Designing a minibinder against flagellar FliJ

The target is the flagellar FliJ protein from a Tissierellia bacterium.

Target sequence: MFKFRLQRILNHKEDIEKQKKEIFGALTIKLTEEEDILQAIEEERFITIKKSNIEKSTGNIVKLKYYDNYLKMLKERIERQTDVIERLKVEVEIAKLDMLDAVKETKAFEKIKEKDYEKYLYEEKKNEEKLIDSIVTFNTSTRDED

Starting minibinder: GGGGSSEEEREQREQDRLEYLYLAAQFREVARKYRAAARQLARILRTSRHLTPADRREIIELQILAQLRARQLEQTARLMDRLA

A model of the two together, with the target as the first chain:
């Protein structure tokens, strides 16, 4: 009996909410994967520094130059991975905001539906009262007309 | 007829008004966060040394999206103010 005029829009908002949640989840997983990669590169750099420090005591200039070049390469890779992570963090934040906004939009339409349902119930009660009053008035009038 | 008192209707209207004002504030808060994200993306475009042309295009698209959503939320908040 009650039909919400905007039910198709509410259903669409619920679908968008699910879609935004899935996007947020996928990007969060990707961020974790990229952070793990950075950690692995940083661990390799730490190990390489320790190896380079050992070679300083031997005075092997060829090996020291090799380690210096390798450490420069690792530093560049860390900088690139850090840039990837910084961009991805903003993308994750935008996806989180999109999801939360979709939730708020769904709640706003649910509130409208709640108000419409309350109005529907009030009008149904009012119409029932009018019908009952009409029946009572008619019965009283027909009985009195004798 | 609906046995509610005028005091109950007045209290319900005030509750509805407060809910609209609360929603408007929440939409403005989210809009501020989108604008902050857009500022972060602008900073990345200026400072990053490792962006490909494809990366730059994607960042600009995200920046546009964030600004658009902030504007829409600000407009929605103003409408919520008018309903209160």
């Amino acid at each position: 009996m009650f039909k919400f005029r905007l039910q198709r829009i509410l259903n669409h908002k619920e679908d968008i909410e699910k879609q935004k949640k899935e996007i947020f989840g996928a990007l969060t997983i990707k961020l974790t994967e990229e952070e793990d990669i950075l950690q692995a590169i940083e661990e390799e750099r730490f190990i390489t520094i320790k190896k380079s420090n050992i070679e300083k005591s031997t005075g092997n200039i060829v090996k020291l130059k090799y380690y210096d070049n390798y450490l420069k390469m690792l530093k560049e890779r860390i900088e690139r991975q850090t840039d990837v992570i910084e961009r991805l963090k903003v993308e994750v934040e935008i996806a989180k905001l999109d999801m939360l906004d979709a939730v708020k939009e769904t709640k706003a339409f649910e509130k409208i539906k709640e108000k419409d349902y309350e109005k529907y119930l009030y009008e149904e009660k009012k119409n029932e009262e009018k019908l009952i009053d009409s029946i009572v008035t008619f019965n009283t009038s027909t009985r009195d007309e004798d | 007829g609906g046995g509610g008192s005028s005091e109950e209707e007045r209290e319900q209207r005030e509750q509805d008004r407060l809910e609209y004002l609360y929603l408007a504030a929440q939409f403005r808060e989210v809009a501020r966060k989108y604008r902050a994200a857009a500022r972060q993306l602008a900073r990345i475009l200026r400072t990053s040394r490792h962006l490909t042309p494809a990366d730059r295009r994607e960042i600009i698209e995200l920046q546009i999206l964030a600004q658009l959503r902030a504007r829409q939320l600000e407009q929605t908040a103003r409408l919520m103010d008018r309903l209160a």

All structures and binding outcomes here are computed predictions, not measurements.

1. Variant K33N+R69M is predicted to bind more loosely than the incumbent, which for now is the starting design. In that design, the binder's Lys33, on helix 1, rests against target Leu97, and its Arg69, on helix 2, forms a salt bridge with target Asp98. The changes shorten the first side chain and remove the charge from the second. No reliable pose emerges, so their effects cannot be traced.

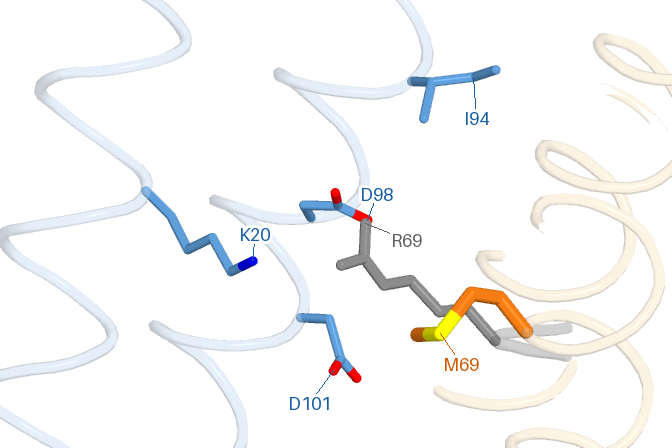
R69M near target Lys20, Ile94, Asp98 and Asp101, with the old side chain in gray, the new one in orange and target residues in blue. Throughout, dashed lines are the polar contacts of just the one model drawn; a bond that most other predictions lack is treated as absent in the text.

2. In silico, the E19R+L41V variant's affinity declines relative to the incumbent. Both changes are on helix 1. Binder Glu19 pairs with target Lys111, whereas arginine carries the same charge as the lysines there and only grazes target Lys115. At binder position 41, the shorter valine hardly reaches target Val90, which leucine packs against. Either loss could matter.

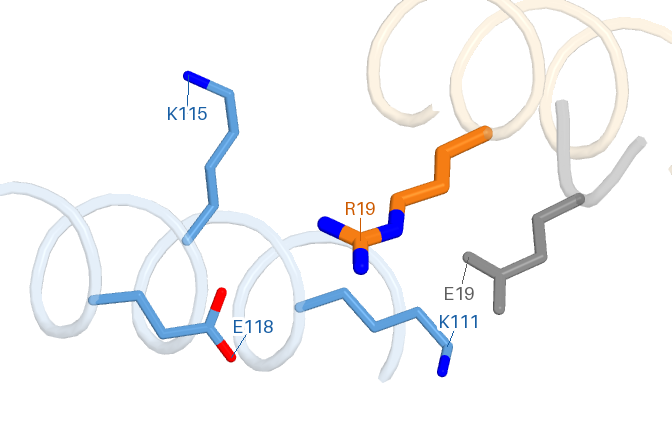
E19R with target Lys111, Lys115 and Glu118.

3. Following I59V+L65Y, predicted binding is greatly enhanced, and this variant becomes the incumbent. On helix 2, valine keeps isoleucine's packing against target Arg87. Binder Leu65 has no lasting contact, but tyrosine lies against target Ile94 and Asp98 and hydrogen bonds to the aspartate. Binder Arg69 switches its salt bridge from target Asp98 to Asp101, escaping the like charge of target Lys20. The tyrosine is a plausible source of the gain, though it is not tested alone.

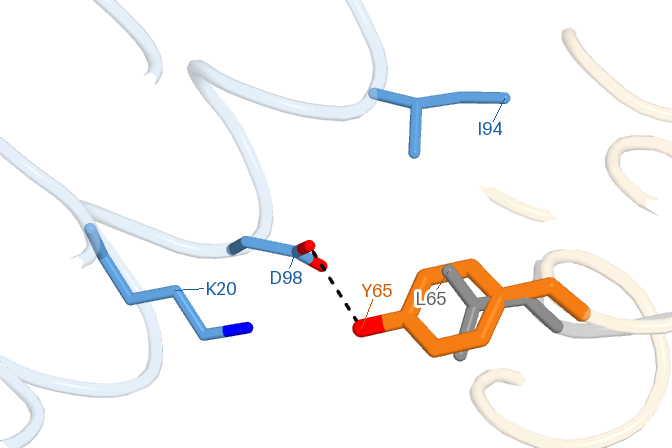
L65Y with target Lys20, Ile94 and Asp98.

4. Variant K33R+A66M is expected to bind far more loosely than the incumbent. Arginine keeps the charge of binder Lys33 but brings a broader tip toward target Leu97. Methionine adds bulk on helix 2, where binder Ala66 just brushes target Ile94. Crowding is possible, but the model finds no convincing pose in which to check.

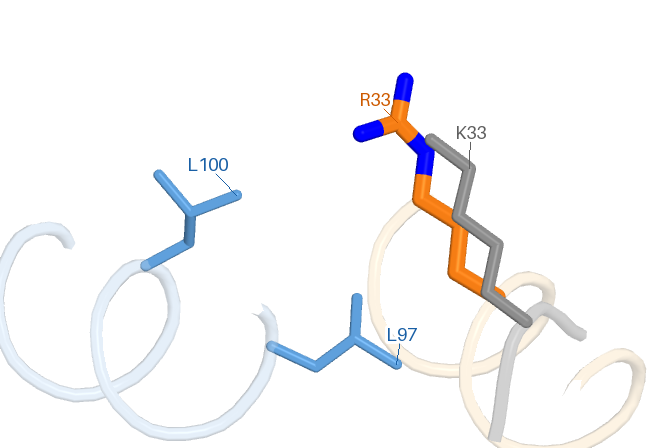
K33R with target Leu97 and Leu100.

5. The computed affinity of V59E+Y65K falls far below the incumbent's. Both new side chains form salt bridges, binder Glu59 with target Arg87 and binder Lys65 with target Asp98. Lysine, however, gives up the tyrosine's packing on target Ile94 and Asp98. Exposed charge pairs compete with water, and these may be poor compensation for a well-seated ring.

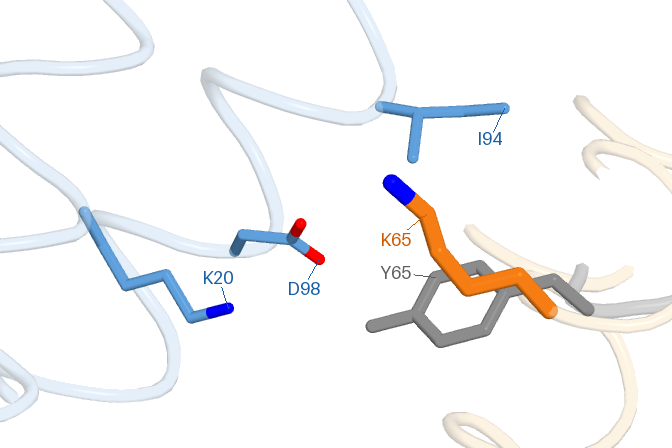
Y65K with target Lys20, Ile94 and Asp98.

6. After Q26S+Q67L, predicted binding is essentially unaltered, and the incumbent stays. On helix 1, binder Gln26 packs against target Lys104, and serine substitutes a hydrogen bond to the same residue, apparently an even trade. Binder position 67, on helix 2, has no consistent contact as either glutamine or leucine.

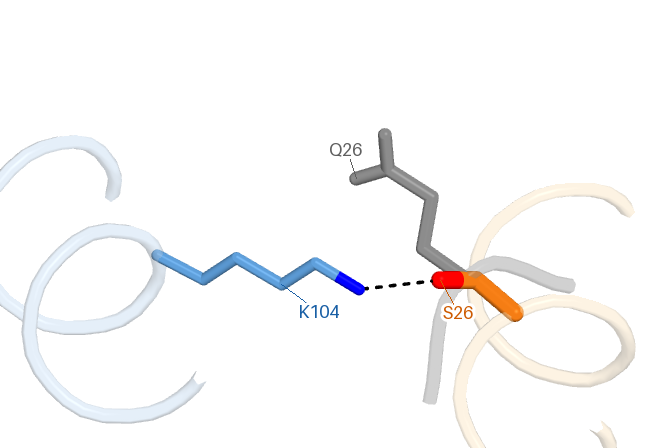
Q26S with target Lys104.

7. Variant Q40V+L73Y is modelled as a looser binder than the incumbent. Valine on helix 1 packs against target Val90, as binder Gln40 does. On helix 2, binder Leu73 only skims target Asp101, while tyrosine packs against it and adds a hydrogen bond. Binder Arg69 also regains its salt bridge with target Asp98. These contacts look favorable and do not explain the decline.

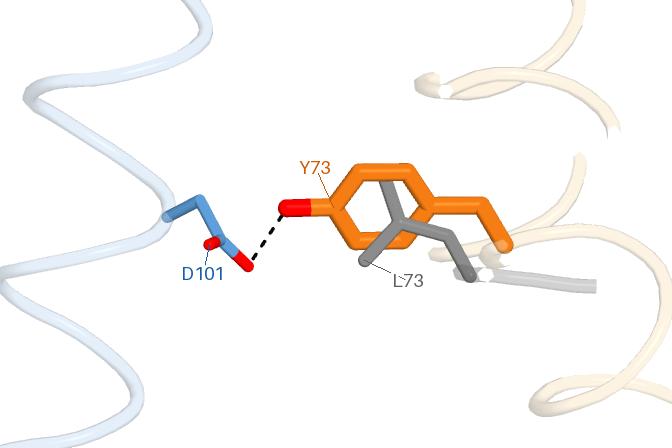
L73Y with target Asp101.

8. In silico, the L23D+V59T variant's affinity improves, making it the new incumbent. Binder position 23, on helix 1, has no stable contact before or after. Threonine is shaped like valine and keeps the packing on target Arg87, while its hydroxyl adds a hydrogen bond. In the binder's loop, the backbones of Arg49 and His50 now hydrogen bond to target Asp83, and Leu51 moves there from target Arg87. This resettling may outweigh the lost salt bridge between binder Glu19 and target Lys111.

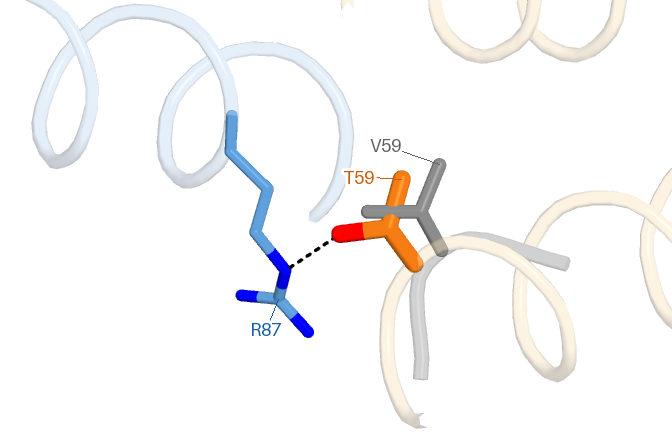
V59T with target Arg87.

9. Following R49Q+D55Q, predicted binding stays about level, and neither change is kept. In the loop, binder Arg49 hydrogen bonds to target Asp83 through its backbone, while glutamine makes only glancing contact. On helix 2, binder Asp55 scarcely meets target Arg87, and glutamine only brushes that residue and target Val84. Neither original charge seems essential here.

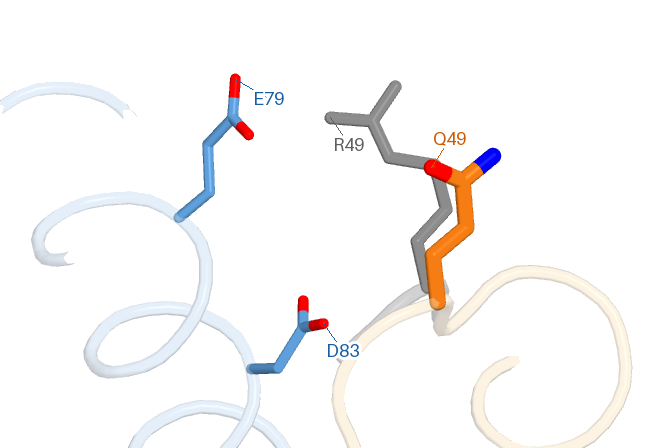
R49Q with target Glu79 and Asp83.

10. Variant K33M+L41P is expected to bind more loosely than the incumbent. Binder Met33 still packs on target Leu97, and binder Pro41 on target Val90. Proline cannot donate a backbone hydrogen bond, however, and may distort helix 1. Consistent with that, binder Ala37 leaves target Ile94, and the loop loses part of its hold on target Asp83. New contacts with target Lys104 and Lys115 apparently do not make up the difference.

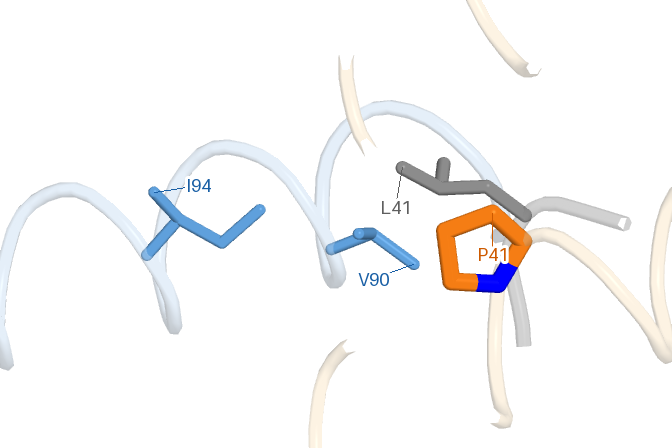
L41P with target Val90 and Ile94.

11. The H50Q+T59W variant's computed affinity drops sharply relative to the incumbent. In the loop, binder His50 nestles against target Glu79, Arg80 and Asp83, hydrogen bonding to both acids. Glutamine retains only the packing on Arg80, and its binder neighbors Arg49 and Leu51 lose their contacts with target Asp83. Binder Trp59 packs on target Arg87 without threonine's hydrogen bond. Losing the histidine or adding the bulky ring could each unsettle the loop.

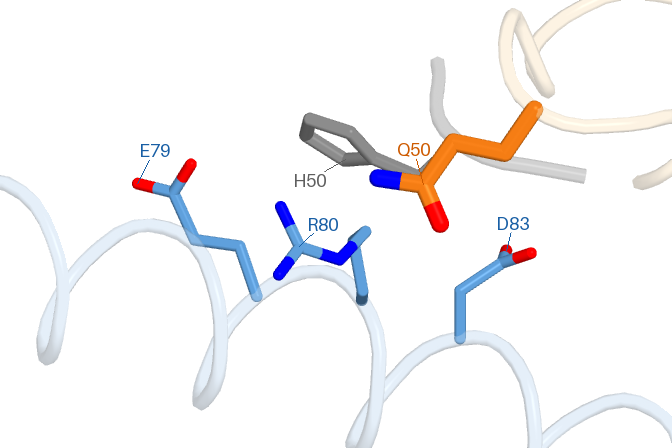
H50Q with target Glu79, Arg80 and Asp83.

12. With L62Q+A66T, predicted binding is greatly reduced. On helix 2, binder Leu62 packs against target Glu91 and Ile94, and binder Ala66 sits at the edge of that isoleucine. Both changes bring polar groups to this hydrophobic spot, which probably suits them poorly. The variant has no dependable pose, so that remains an inference.

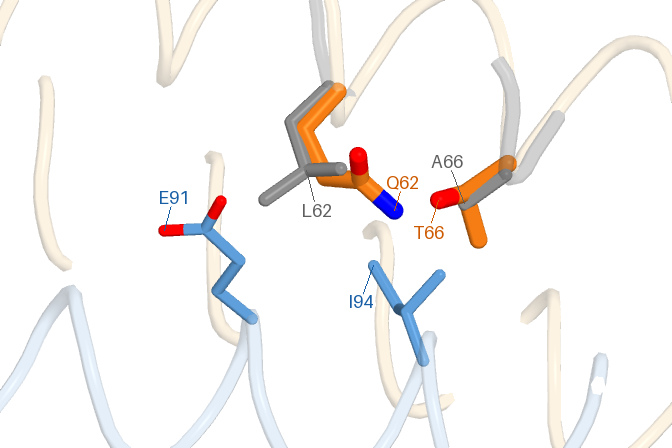
L62Q+A66T laid onto the earlier design's pose, with target Glu91 and Ile94.

13. Variant V30L+D55E is predicted to bind more tightly and takes over as the incumbent. Each change lengthens a side chain while preserving its chemistry. Binder Val30, on helix 1, only grazes target Lys104, but leucine reaches target Leu97 and Asp101. Glutamate at binder position 55 trades a faint contact with target Arg87 for a salt bridge with target Arg80. Binder Gln26 and His50 add hydrogen bonds to target Lys104 and Arg80, respectively. Extra reach may help at either site.

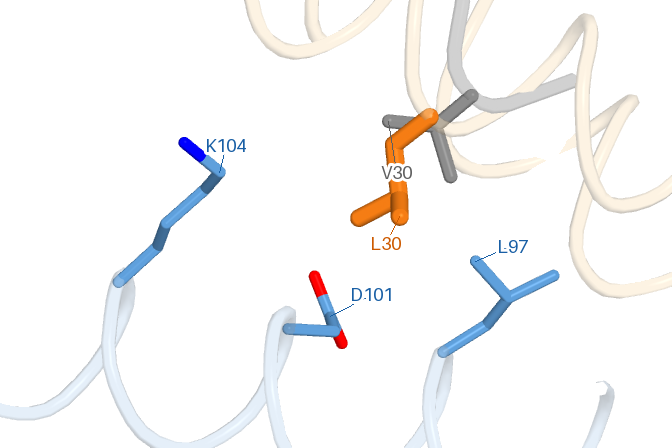
V30L with target Leu97, Asp101 and Lys104.

14. In silico, the T59I+Y65L variant's affinity declines steeply. Both positions return to their starting residues. Binder Ile59 packs on target Arg87 but cannot hydrogen bond to it, and the loop's backbone bonds to target Arg80 and Asp83 disappear. Binder Leu65 loses the tyrosine's hold on target Ile94 and Asp98, while binder Arg69 again sits near target Lys20. The result supports the threonine and tyrosine as a pair without separating them.

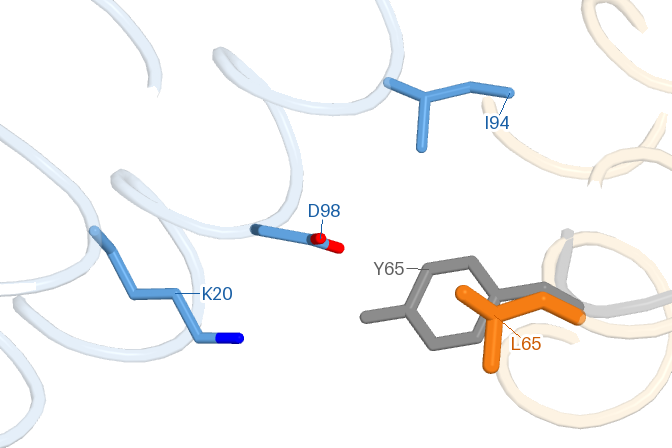
Y65L with target Lys20, Ile94 and Asp98.

15. Following Q40E+I44F, predicted binding is much reduced. On helix 1, binder Gln40 rests on target Val90, and binder Ile44 lies against target Glu86 and Arg87. Glutamate brings a negative charge to a hydrophobic contact near Glu86, and phenylalanine may be too large for the isoleucine's space. No trustworthy pose is available to test either idea.

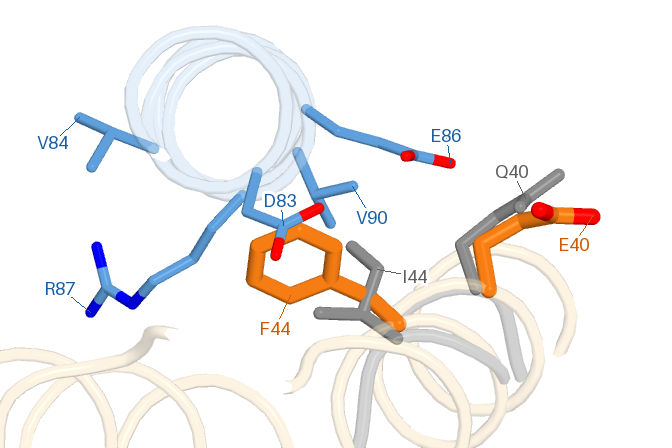
Q40E+I44F laid onto the earlier design's pose, with target Asp83, Val84, Glu86, Arg87 and Val90.

16. Variant Q26S+R43H is modelled as on par with the incumbent, which is retained. Serine at binder position 26 hydrogen bonds to target Lys104, just as glutamine now does. Further along helix 1, replacing binder Arg43 with histidine removes a salt bridge to target Glu86 and leaves no lasting contact. That bridge appears to contribute little.

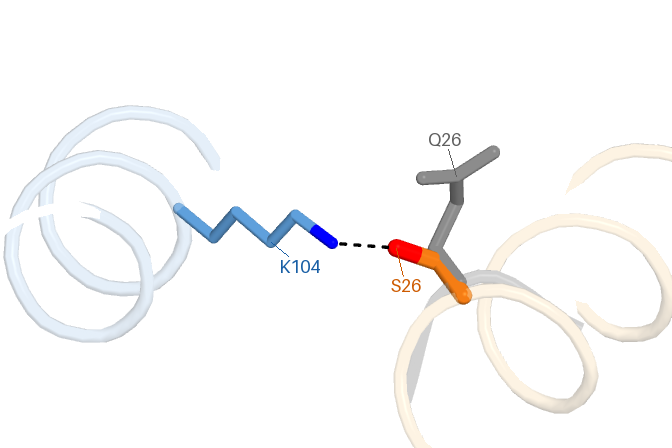
Q26S with target Lys104.

17. The L30E+T59Y variant's computed affinity declines relative to the incumbent. Binder Glu30 gains a salt bridge with target Lys104, but it abandons leucine's packing and sits close to the like-charged target Asp101. Binder Tyr59 packs on target Arg87 and Glu91, moving the hydrogen bond from the former to the latter. The loop also loses some contact with target Glu79 and Asp83. Either change could be responsible.

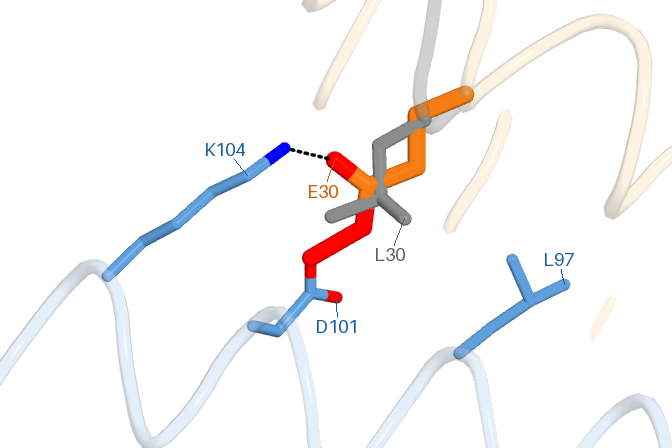
L30E with target Leu97, Asp101 and Lys104.

18. After D16P+L62E, predicted binding is greatly reduced. Proline puts a helix breaker in helix 1 and removes the charge that binder Asp16 pairs with target Lys115. Glutamate replaces binder Leu62 beside the hydrophobic Ile94 and acidic Glu91 of the target, probably a poor match for both. As with glutamine at this position, the variant yields no reliable pose.

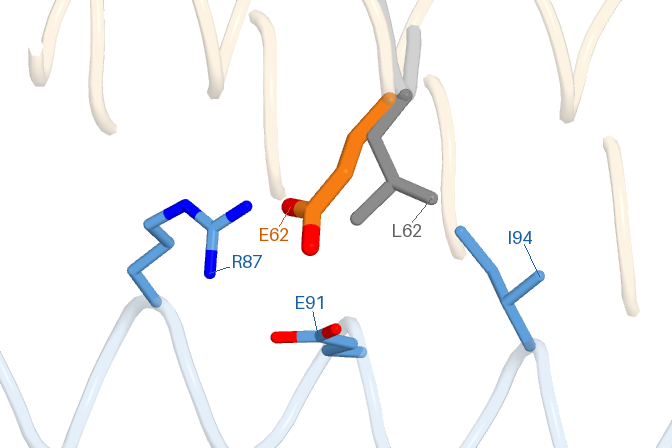
L62E laid onto the earlier design's pose, with target Arg87, Glu91 and Ile94.

The best design overall is variant 13, which carries L23D+V30L+D55E+I59T+L65Y relative to the start. It is predicted to bind far better than the starting design, and its interface is modelled with confidence.

Final sequence: GGGGSSEEEREQREQDRLEYLYDAAQFRELARKYRAAARQLARILRTSRHLTPAERRETIELQIYAQLRARQLEQTARLMDRLA

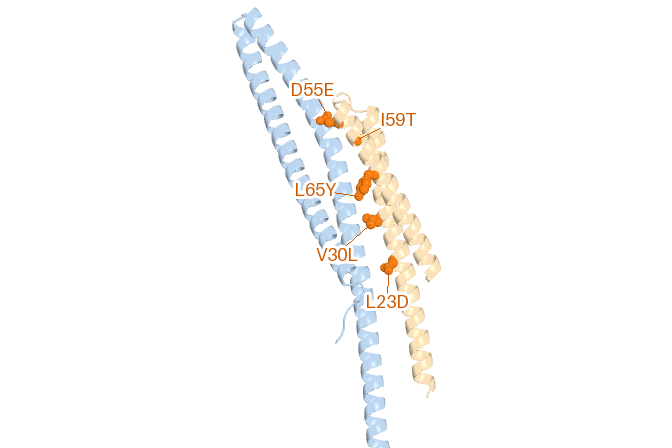
The final complex, with the target in pale blue, the binder in pale orange and the side chains that differ from the start as orange spheres.

On this target, the predictions favor covering the hydrophobic strip of Val90, Ile94 and Leu97 with binder Leu30, Ala37, Leu41 and Leu62, flanked by Lys33, Gln40 and Ile44. Binder Tyr34 and Tyr65 suit its edge, where each combines packing with a hydrogen bond to target Asp98. Binder Arg69 supplies a positive partner for target Asp101.

Toward one end of the site, the predictions favor a small hydroxyl-bearing residue at binder position 59 for target Arg87, a glutamate at 55 for target Arg80, and His50 in a loop seated on target Glu79, Arg80 and Asp83. At the other end, the binder's acidic Asp16 and Glu19 face target Lys115. Binder positions 26, 43, 49 and 67 appear more tolerant.

The predictions disfavor polar or charged residues at binder position 62, an acid at 30, large rings at 44 or 59, anything bigger than alanine at 66, prolines in helix 1, and giving up Tyr65, even for a salt bridge. Because every variant combines changes, these preferences for individual positions remain inferences.